# Minibinder mutations against a Polycladomyces RusA endodeoxyribonuclease

The target is a RusA family crossover junction endodeoxyribonuclease from Polycladomyces.

Target sequence: MNRFTFTVAGRCVPAPRMTYRGKRSPKVLRYMSYRHDVAWAAKAAKVPRFDGPVAVKMDIYLLKYGKEGDIDNMQKIILDALNGIAWSDDRQVAEIHARKHYVTTPQKEQVQVTVTKYTPEKEVATG

Starting minibinder: DEDEAENDNAEDPEELARYFFRRLRRMLRHNAEGLGNPEIFPLILRHALFYISLMLYVIFFMQ

Predicted complex (target, then binder):
């Protein structure tokens, strides 16, 4: 079974929609550092480059405090970071499961990512 | 509930440097077992240097 799980410590940083590229704002720096953390965690867990379709599961653990961003923006930073590591092309991502969990302390904020080989074994009724 | 939002984007460079330090510390604690692994240790070192570089940038460039 080709299933790999890794954890990225700390609060997930959603991809910024608007950026001041030439200004190097604190928001952009937090985003860049978190994206680097995701890539590092995947490499440390020895996540291979998959040849075919993959399924990605993301369990996102957050303090319920302030603005946390949308789950799709949180998915985006994780998927962007894994492109070129776990897969060569985002089109290989055939299934995405993302879920928020609320925790009570900052120390418990994290993201658990599971990458598995996607095998579409469903039978489709012909009609 | 009422919310005393701290949506201040003008962040104190010390706060941002502390943020990167906290992330570095968490990474080192999580990967402490890898410090003795020759496959993992270079990755840990490179990642730590990345954070140190970010902290130095924040301290010197954004003050």
């Amino acid at each position: 079974m080709n299933r790999f799980t890794f954890t990225v410590a700390g609060r997930c940083v959603p991809a910024p929609r608007m950026t001041y590229r030439g200004k190097r704002s604190p928001k952009v720096l937090r985003y860049m550092s978190y994206r680097h953390d995701v890539a590092w965690a995947a490499k440390a867990a020895k996540v291979p480059r998959f040849d075919g379709p993959v399924a990605v599961k993301m369990d996102i653990y957050l303090l319920k405090y302030g603005k946390e961003g949308d789950i799709d923006n949180m998915q985006k930073i994780i998927l962007d970071a894994l492109n070129g590591i776990a897969w060569s092309d985002d089109r290989q991502v055939a299934e995405i499961h993302a879920r928020k969990h609320y925790v009570t302390t900052p120390q418990k904020e994290q993201v658990q990512v599971t990458v598995t080989k996607y095998t579409p074994e469903k039978e489709v009724a012909t009609g | 509930d009422e919310d005393e939002a701290e949506n201040d984007n003008a962040e104190d460079p010390e706060e941002l440097a502390r943020y990167f330090f906290r992330r570095l510390r968490r990474m080192l604690r999580h990967n402490a077992e890898g410090l003795g692994n020759p496959e993992i240790f270079p990755l840990i070192l490179r990642h730590a240097l990345f954070y140190i570089s970010l902290m130095l940038y924040v301290i010197f460039f954004m003050q």

All structures and binding effects described here come from computation rather than measurement.

## 1. D8E and R46E

The candidate carrying D8E and R46E comes out ahead of the starting design in the prediction and becomes the template. In helix 2, binder Arg46 has no steady contact, whereas Glu46 hydrogen-bonds to target His36. Loop position 8 stays free of the target as either acid. The pose shifts, and binder Arg23 stops packing against target Tyr34. A carboxylate is a plausible partner for histidine, but neither mutation is tested alone, so the credit cannot be assigned.

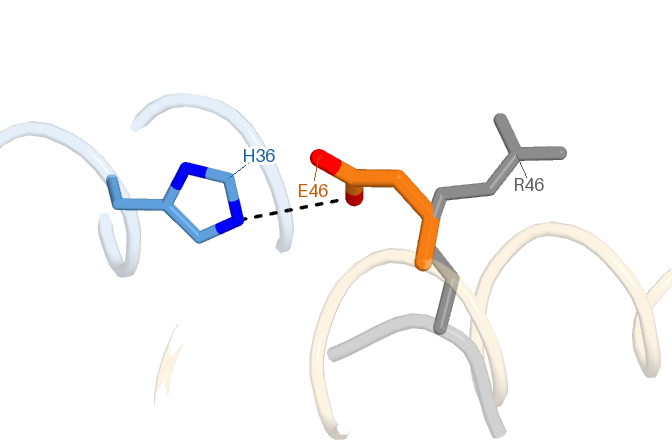
R46E beside target His36, with the old side chain in gray, the new one in orange and the target in blue. Here and below, any dashes link polar atoms that lie close in one sampled model; the text counts only contacts that most of the models share.

## 2. E6D

E6D leaves the prediction essentially unchanged, and the template is kept. Neither acid at this binder loop position touches the target steadily, so the shorter side chain has little to disturb.

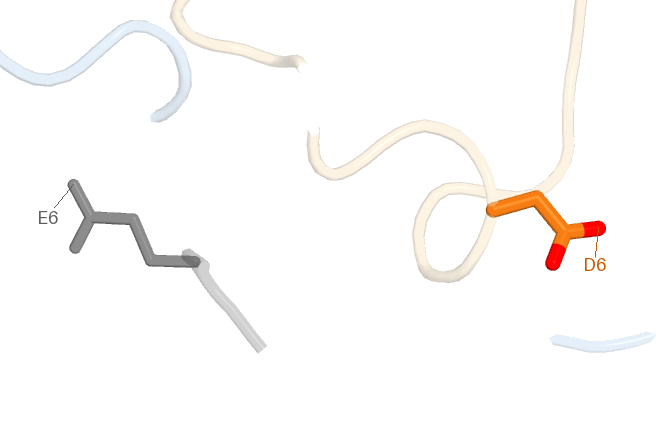
E6D, with the old binder overlaid on the new pose and no target residue near enough to draw.

## 3. F20W

F20W is computed to be unfavorable and is dropped. Binder Phe20, in helix 1, packs against target Leu29 and Ser33. With tryptophan, no reliable pose emerges. The larger indole may not fit against the target helix, although the new contacts cannot be established.

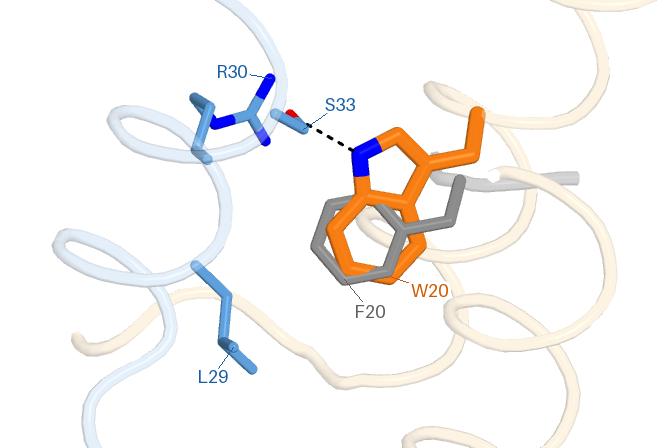
F20W with target Leu29, Arg30 and Ser33.

## 4. E11T

With E11T, the candidate is level with the template and is not adopted. Binder loop residue Glu11 packs against target Pro26 and Arg30 and forms a salt bridge with the latter. Threonine retains only the proline contact, and binder Glu46 also loses target His36. Meanwhile, binder Glu8 pairs with target Arg11, and binder Ala10 and Phe20 engage target Arg30. These gains may offset the losses.

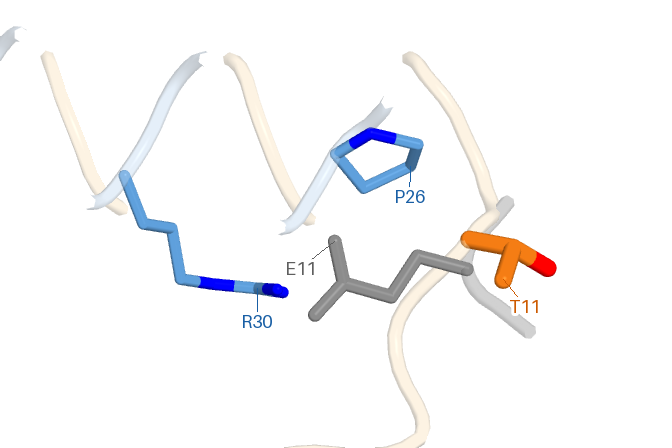
E11T with target Pro26 and Arg30.

## 5. L43Y

L43Y gives a poorer predicted binder, so leucine stays. In the template, binder Leu43 lies in helix 2 against target Trp40 and Lys43. The tyrosine candidate cannot be placed with confidence, which suggests that a longer, rigid ring with a polar tip suits this spot less than a compact aliphatic group.

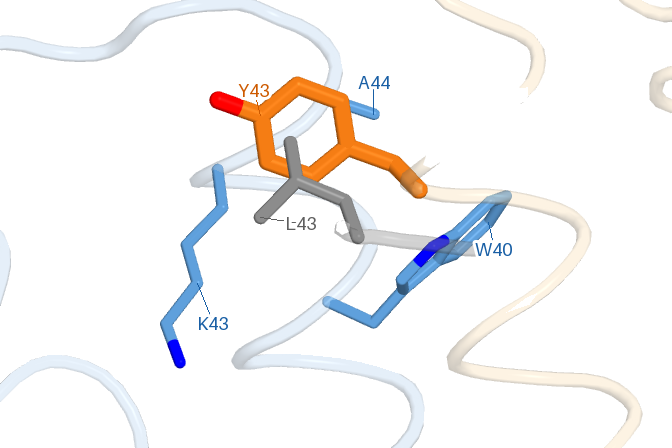
L43Y with target Trp40, Lys43 and Ala44.

## 6. R23F

The R23F candidate is inferior by the score and is set aside. From helix 1, binder Arg23 forms a salt bridge with target Asp37 and a hydrogen bond to the backbone of target Ala9. Phenylalanine can supply neither, and the modelled pose becomes uncertain. A charged hydrogen-bond donor appears to matter here.

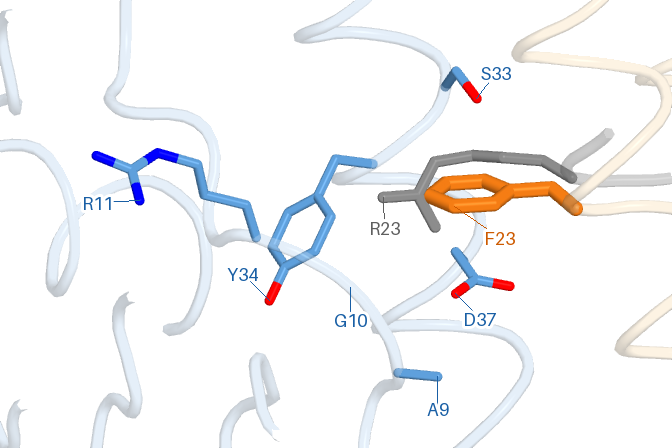
R23F with target residues including Ala9, Tyr34 and Asp37.

## 7. L16I and I44M

Together, L16I and I44M make no appreciable difference to the prediction, and neither is retained. In helix 1, binder Leu16 contacts target Pro26, Leu29 and Arg30, while isoleucine reaches only Pro26. In helix 2, binder Ile44 merely grazes target Trp40, whereas the longer methionine packs against it. The pose shifts, rearranging contacts around target Arg30. Packing lost at one site may balance packing gained at the other.

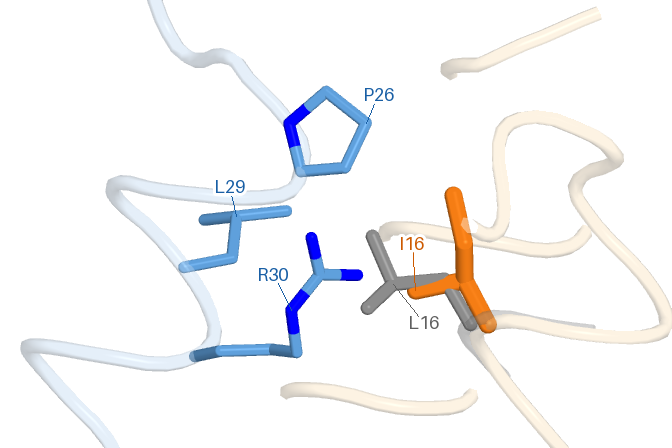
L16I with target Pro26, Leu29 and Arg30.

## 8. E8Q

E8Q is computed to be neutral, leaving the template in place. Binder Glu8 has no steady partner in this template, and the uncharged glutamine only brushes target Lys67. The salt bridge between binder Glu11 and target Arg30 disappears, again without an evident cost.

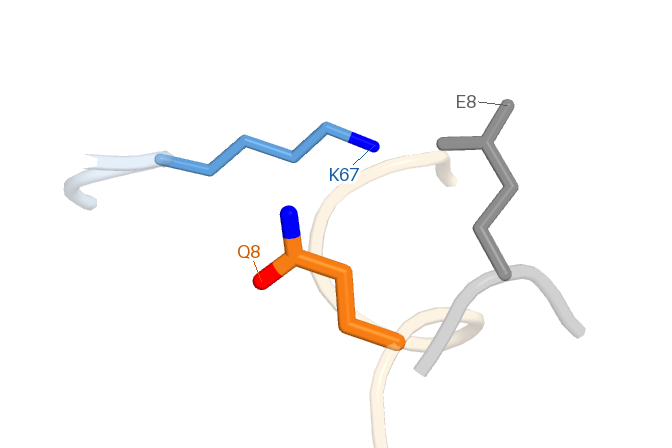
E8Q near target Lys67.

## 9. Y51R

Y51R comes out behind in the prediction and is discarded. Binder Tyr51, in helix 2, packs against target Ser33 and Asp37 and hydrogen-bonds to the aspartate. Arginine might seem a natural partner for that acid, yet it yields no dependable pose. The ring's shape may be important, and a second positive charge could compete with binder Arg23 for the same carboxylate.

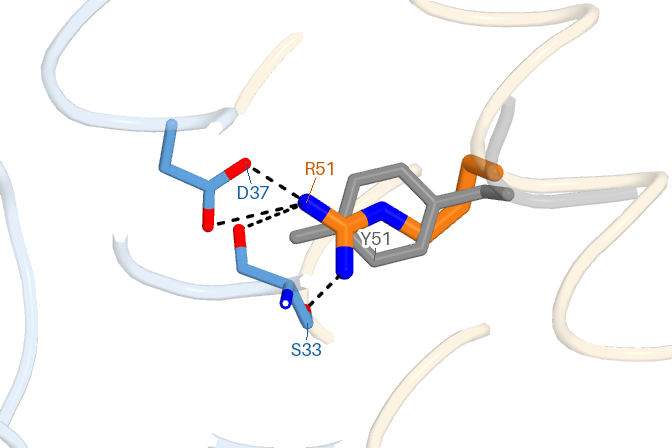
Y51R with target Ser33 and Asp37.

## 10. D12T

D12T produces a better predicted binder, which becomes the template. Neither residue at this binder loop position contacts the target steadily, but the pose shifts. Binder Glu6 now hydrogen-bonds to the backbone of target Arg11, while binder Glu8 forms a salt bridge with Arg11 and a backbone hydrogen bond to target Arg30. In exchange, binder Glu11 loses its bridge to target Arg30, binder Leu16 leaves target Leu29, and binder Arg23 releases target Ala9. The benefit seems indirect, perhaps arising from a repositioned acidic loop.

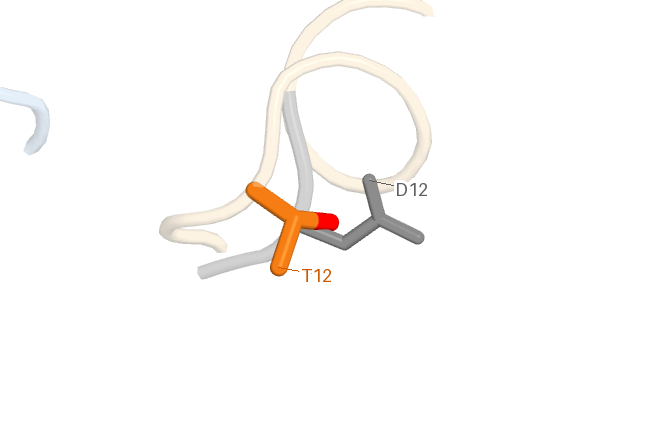
D12T, with no target residue close enough to be shown.

## 11. Y19S

The Y19S candidate falls far behind in the prediction and is rejected. Binder Tyr19, in helix 1, packs against target Arg30, whereas serine makes no lasting contact. Binder Glu6 and Glu8 also lose their links to target Arg11 and Arg30, although binder Glu11 and Arg23 recover their earlier bonds. An aromatic face suits arginine's long side chain and flat charged group, and it may hold Arg30 where the binder loop can reach it.

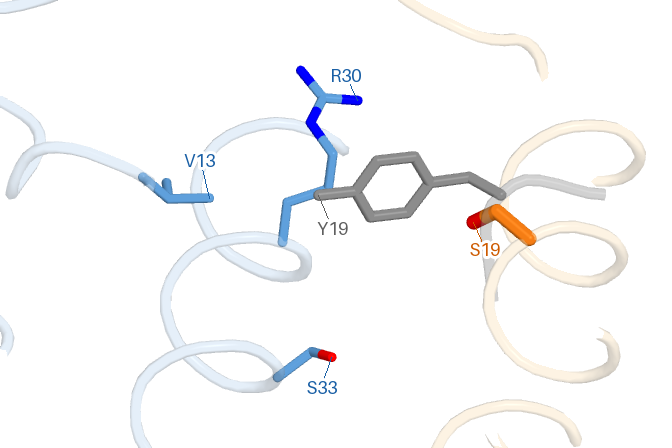
Y19S with target Val13, Arg30 and Ser33.

## 12. M27F

M27F is computed to be strongly favorable and is carried forward in a new template. Both methionine and phenylalanine at this position in binder helix 1 pack against target Trp40, and no other contact change is apparent. The contacts alone therefore do not explain the large effect. A rigid aromatic ring plausibly complements the indole better than a flexible methionine does.

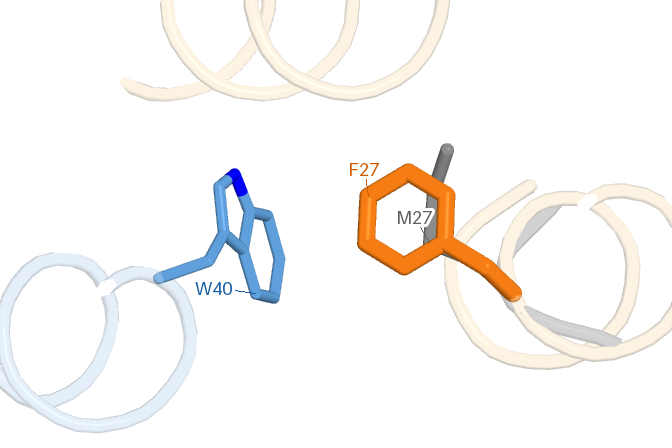
M27F beside target Trp40.

## 13. A10E

A10E is inferior by the score, and alanine is kept. The backbone of binder loop residue Ala10 hydrogen-bonds to target Arg30, but glutamate makes no steady contact despite its complementary charge. Nearby, binder Glu6, Glu8 and Glu11 lose contacts with target Arg11, Arg30 and Pro26, respectively. The larger, charged residue probably disturbs the loop's placement.

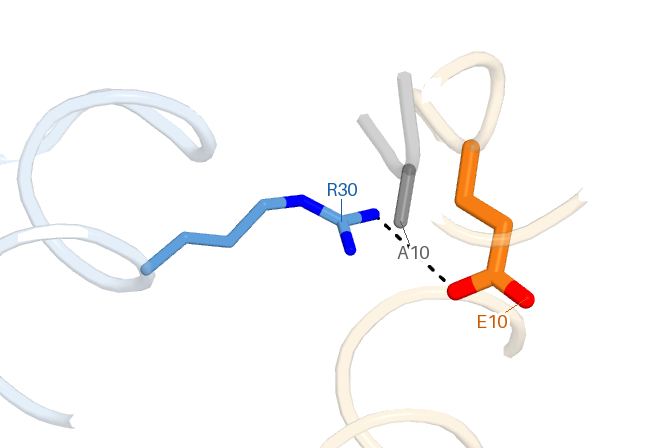
A10E near target Arg30.

## 14. F27T

F27T makes the candidate a poorer predicted binder, so the template stands. Threonine still packs against target Trp40 but offers much less surface than phenylalanine. In helix 2, binder Glu46 loses its hydrogen bond to target His36, and binder His47 loses its packing on His36 and its hydrogen bond to target Asp37. New contacts with target Gly10 and Ala44 apparently do not compensate. The broad ring may also help seat the neighboring helix.

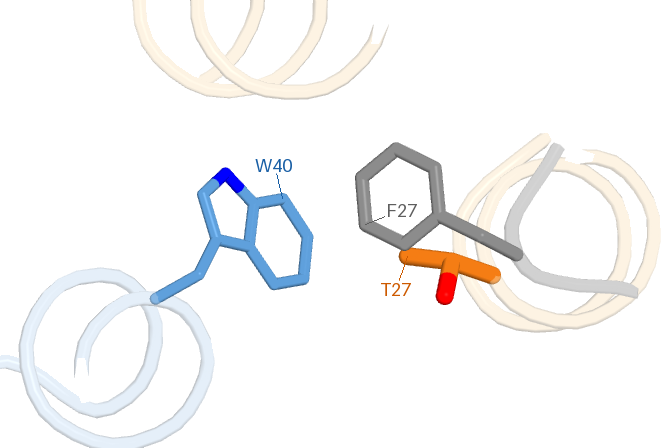
F27T beside target Trp40.

## 15. E4Q

The prediction is about the same with E4Q, which is not taken up. Near the binder's N-terminus, glutamate and glutamine both only skim target Pro106, so the charge seems to contribute little.

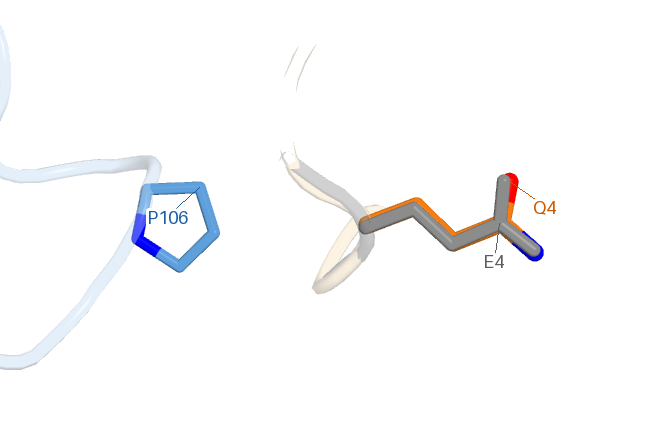
E4Q near target Pro106.

## 16. R23A and M62R

The combination of R23A and M62R is computed to be unfavorable and is dropped. In this template, binder Arg23 bonds to target Asp37 and the backbone of target Arg11, while binder Met62, in the C-terminal loop, packs against target Pro26 and Leu29. Neither replacement maintains a contact. Binder Glu6 and Glu8 also lose their bonds to target Arg11 and Arg30, although packing appears at target Ala9, Gly10 and Ala44. Either the missing salt bridge or a charge facing a nonpolar patch could be responsible.

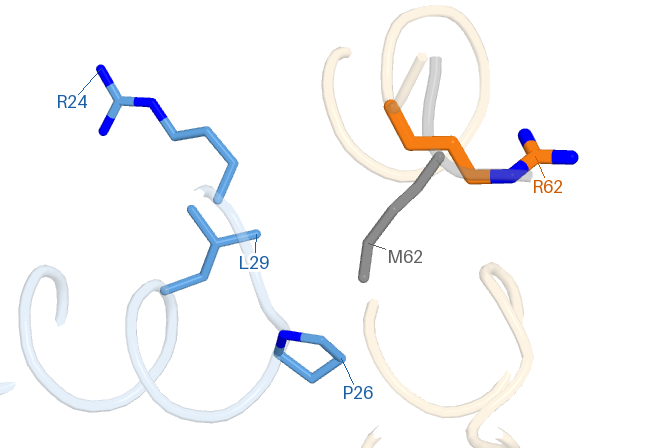
M62R with target Arg24, Pro26 and Leu29.

## 17. A5Y and V58Y

A5Y with V58Y is far inferior by the score, and both are discarded. Binder loop residue Ala5 packs against target Tyr65, and tyrosine extends this to target Leu63 and Pro106. In helix 2, binder Val58 scarcely reaches target Leu29, whereas tyrosine packs against it. However, binder Tyr57 loses Leu29, and binder Met62 loses both Leu29 and target Pro26. The added bulk may displace better-fitting neighbors, though the two mutations' effects cannot be separated.

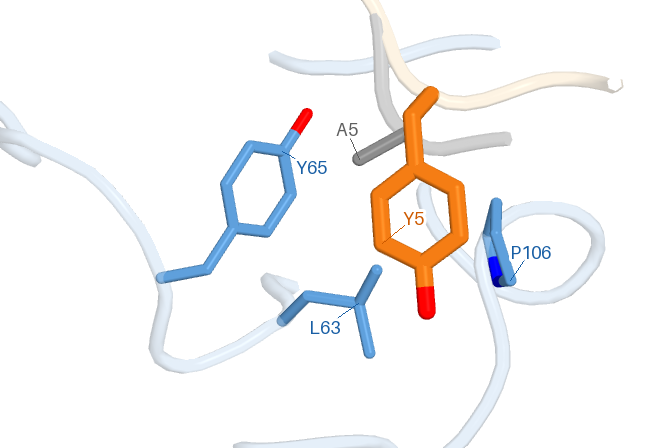
A5Y with target Leu63, Tyr65 and Pro106.

## Final design and target preferences

The best design is candidate 12, carrying D8E, D12T, M27F and R46E. It comes out far ahead of the starting design in the prediction, with a confidently modelled interface.

Final sequence: DEDEAENENAETPEELARYFFRRLRRFLRHNAEGLGNPEIFPLILEHALFYISLMLYVIFFMQ

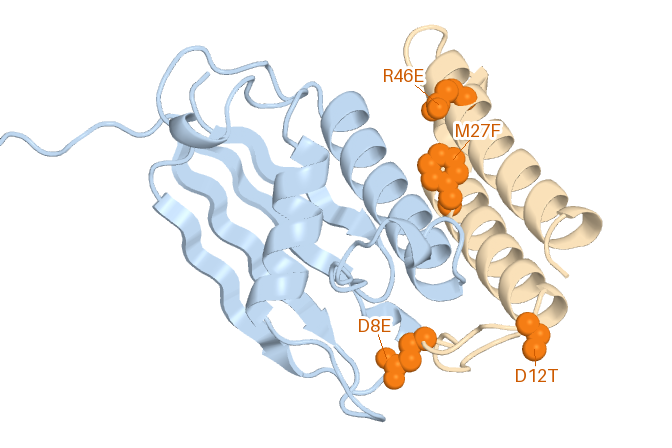
The final complex, with the target in pale blue, the binder in pale orange and the side chains changed from the start as orange spheres.

The predictions favor a binder that covers the target helix from Pro26 to Trp40 with well-fitted nonpolar side chains. Target Trp40 is best served by phenylalanine at binder position 27, alongside a compact Leu43. Target Arg30 favors the ring of binder Tyr19, while binder Phe20, Tyr57 and Met62 cover the patch around target Leu29.

For polar contacts, the predictions favor binder Arg23 and Tyr51 at target Asp37. Binder His47, never varied, bonds to target His36 and Asp37, and binder Glu46 adds a bond to His36 whose individual value is unresolved. The binder's acidic loop reaches target Arg11 and Arg30, and does best with a small Ala10 and with Thr12.

The predictions disfavor enlarging binder positions 20 or 43, shrinking 19 or 27, removing the arginine at 23, and placing arginine at 51 or glutamate at 10. Extra bulk that gains contacts while its neighbors lose theirs is also best avoided.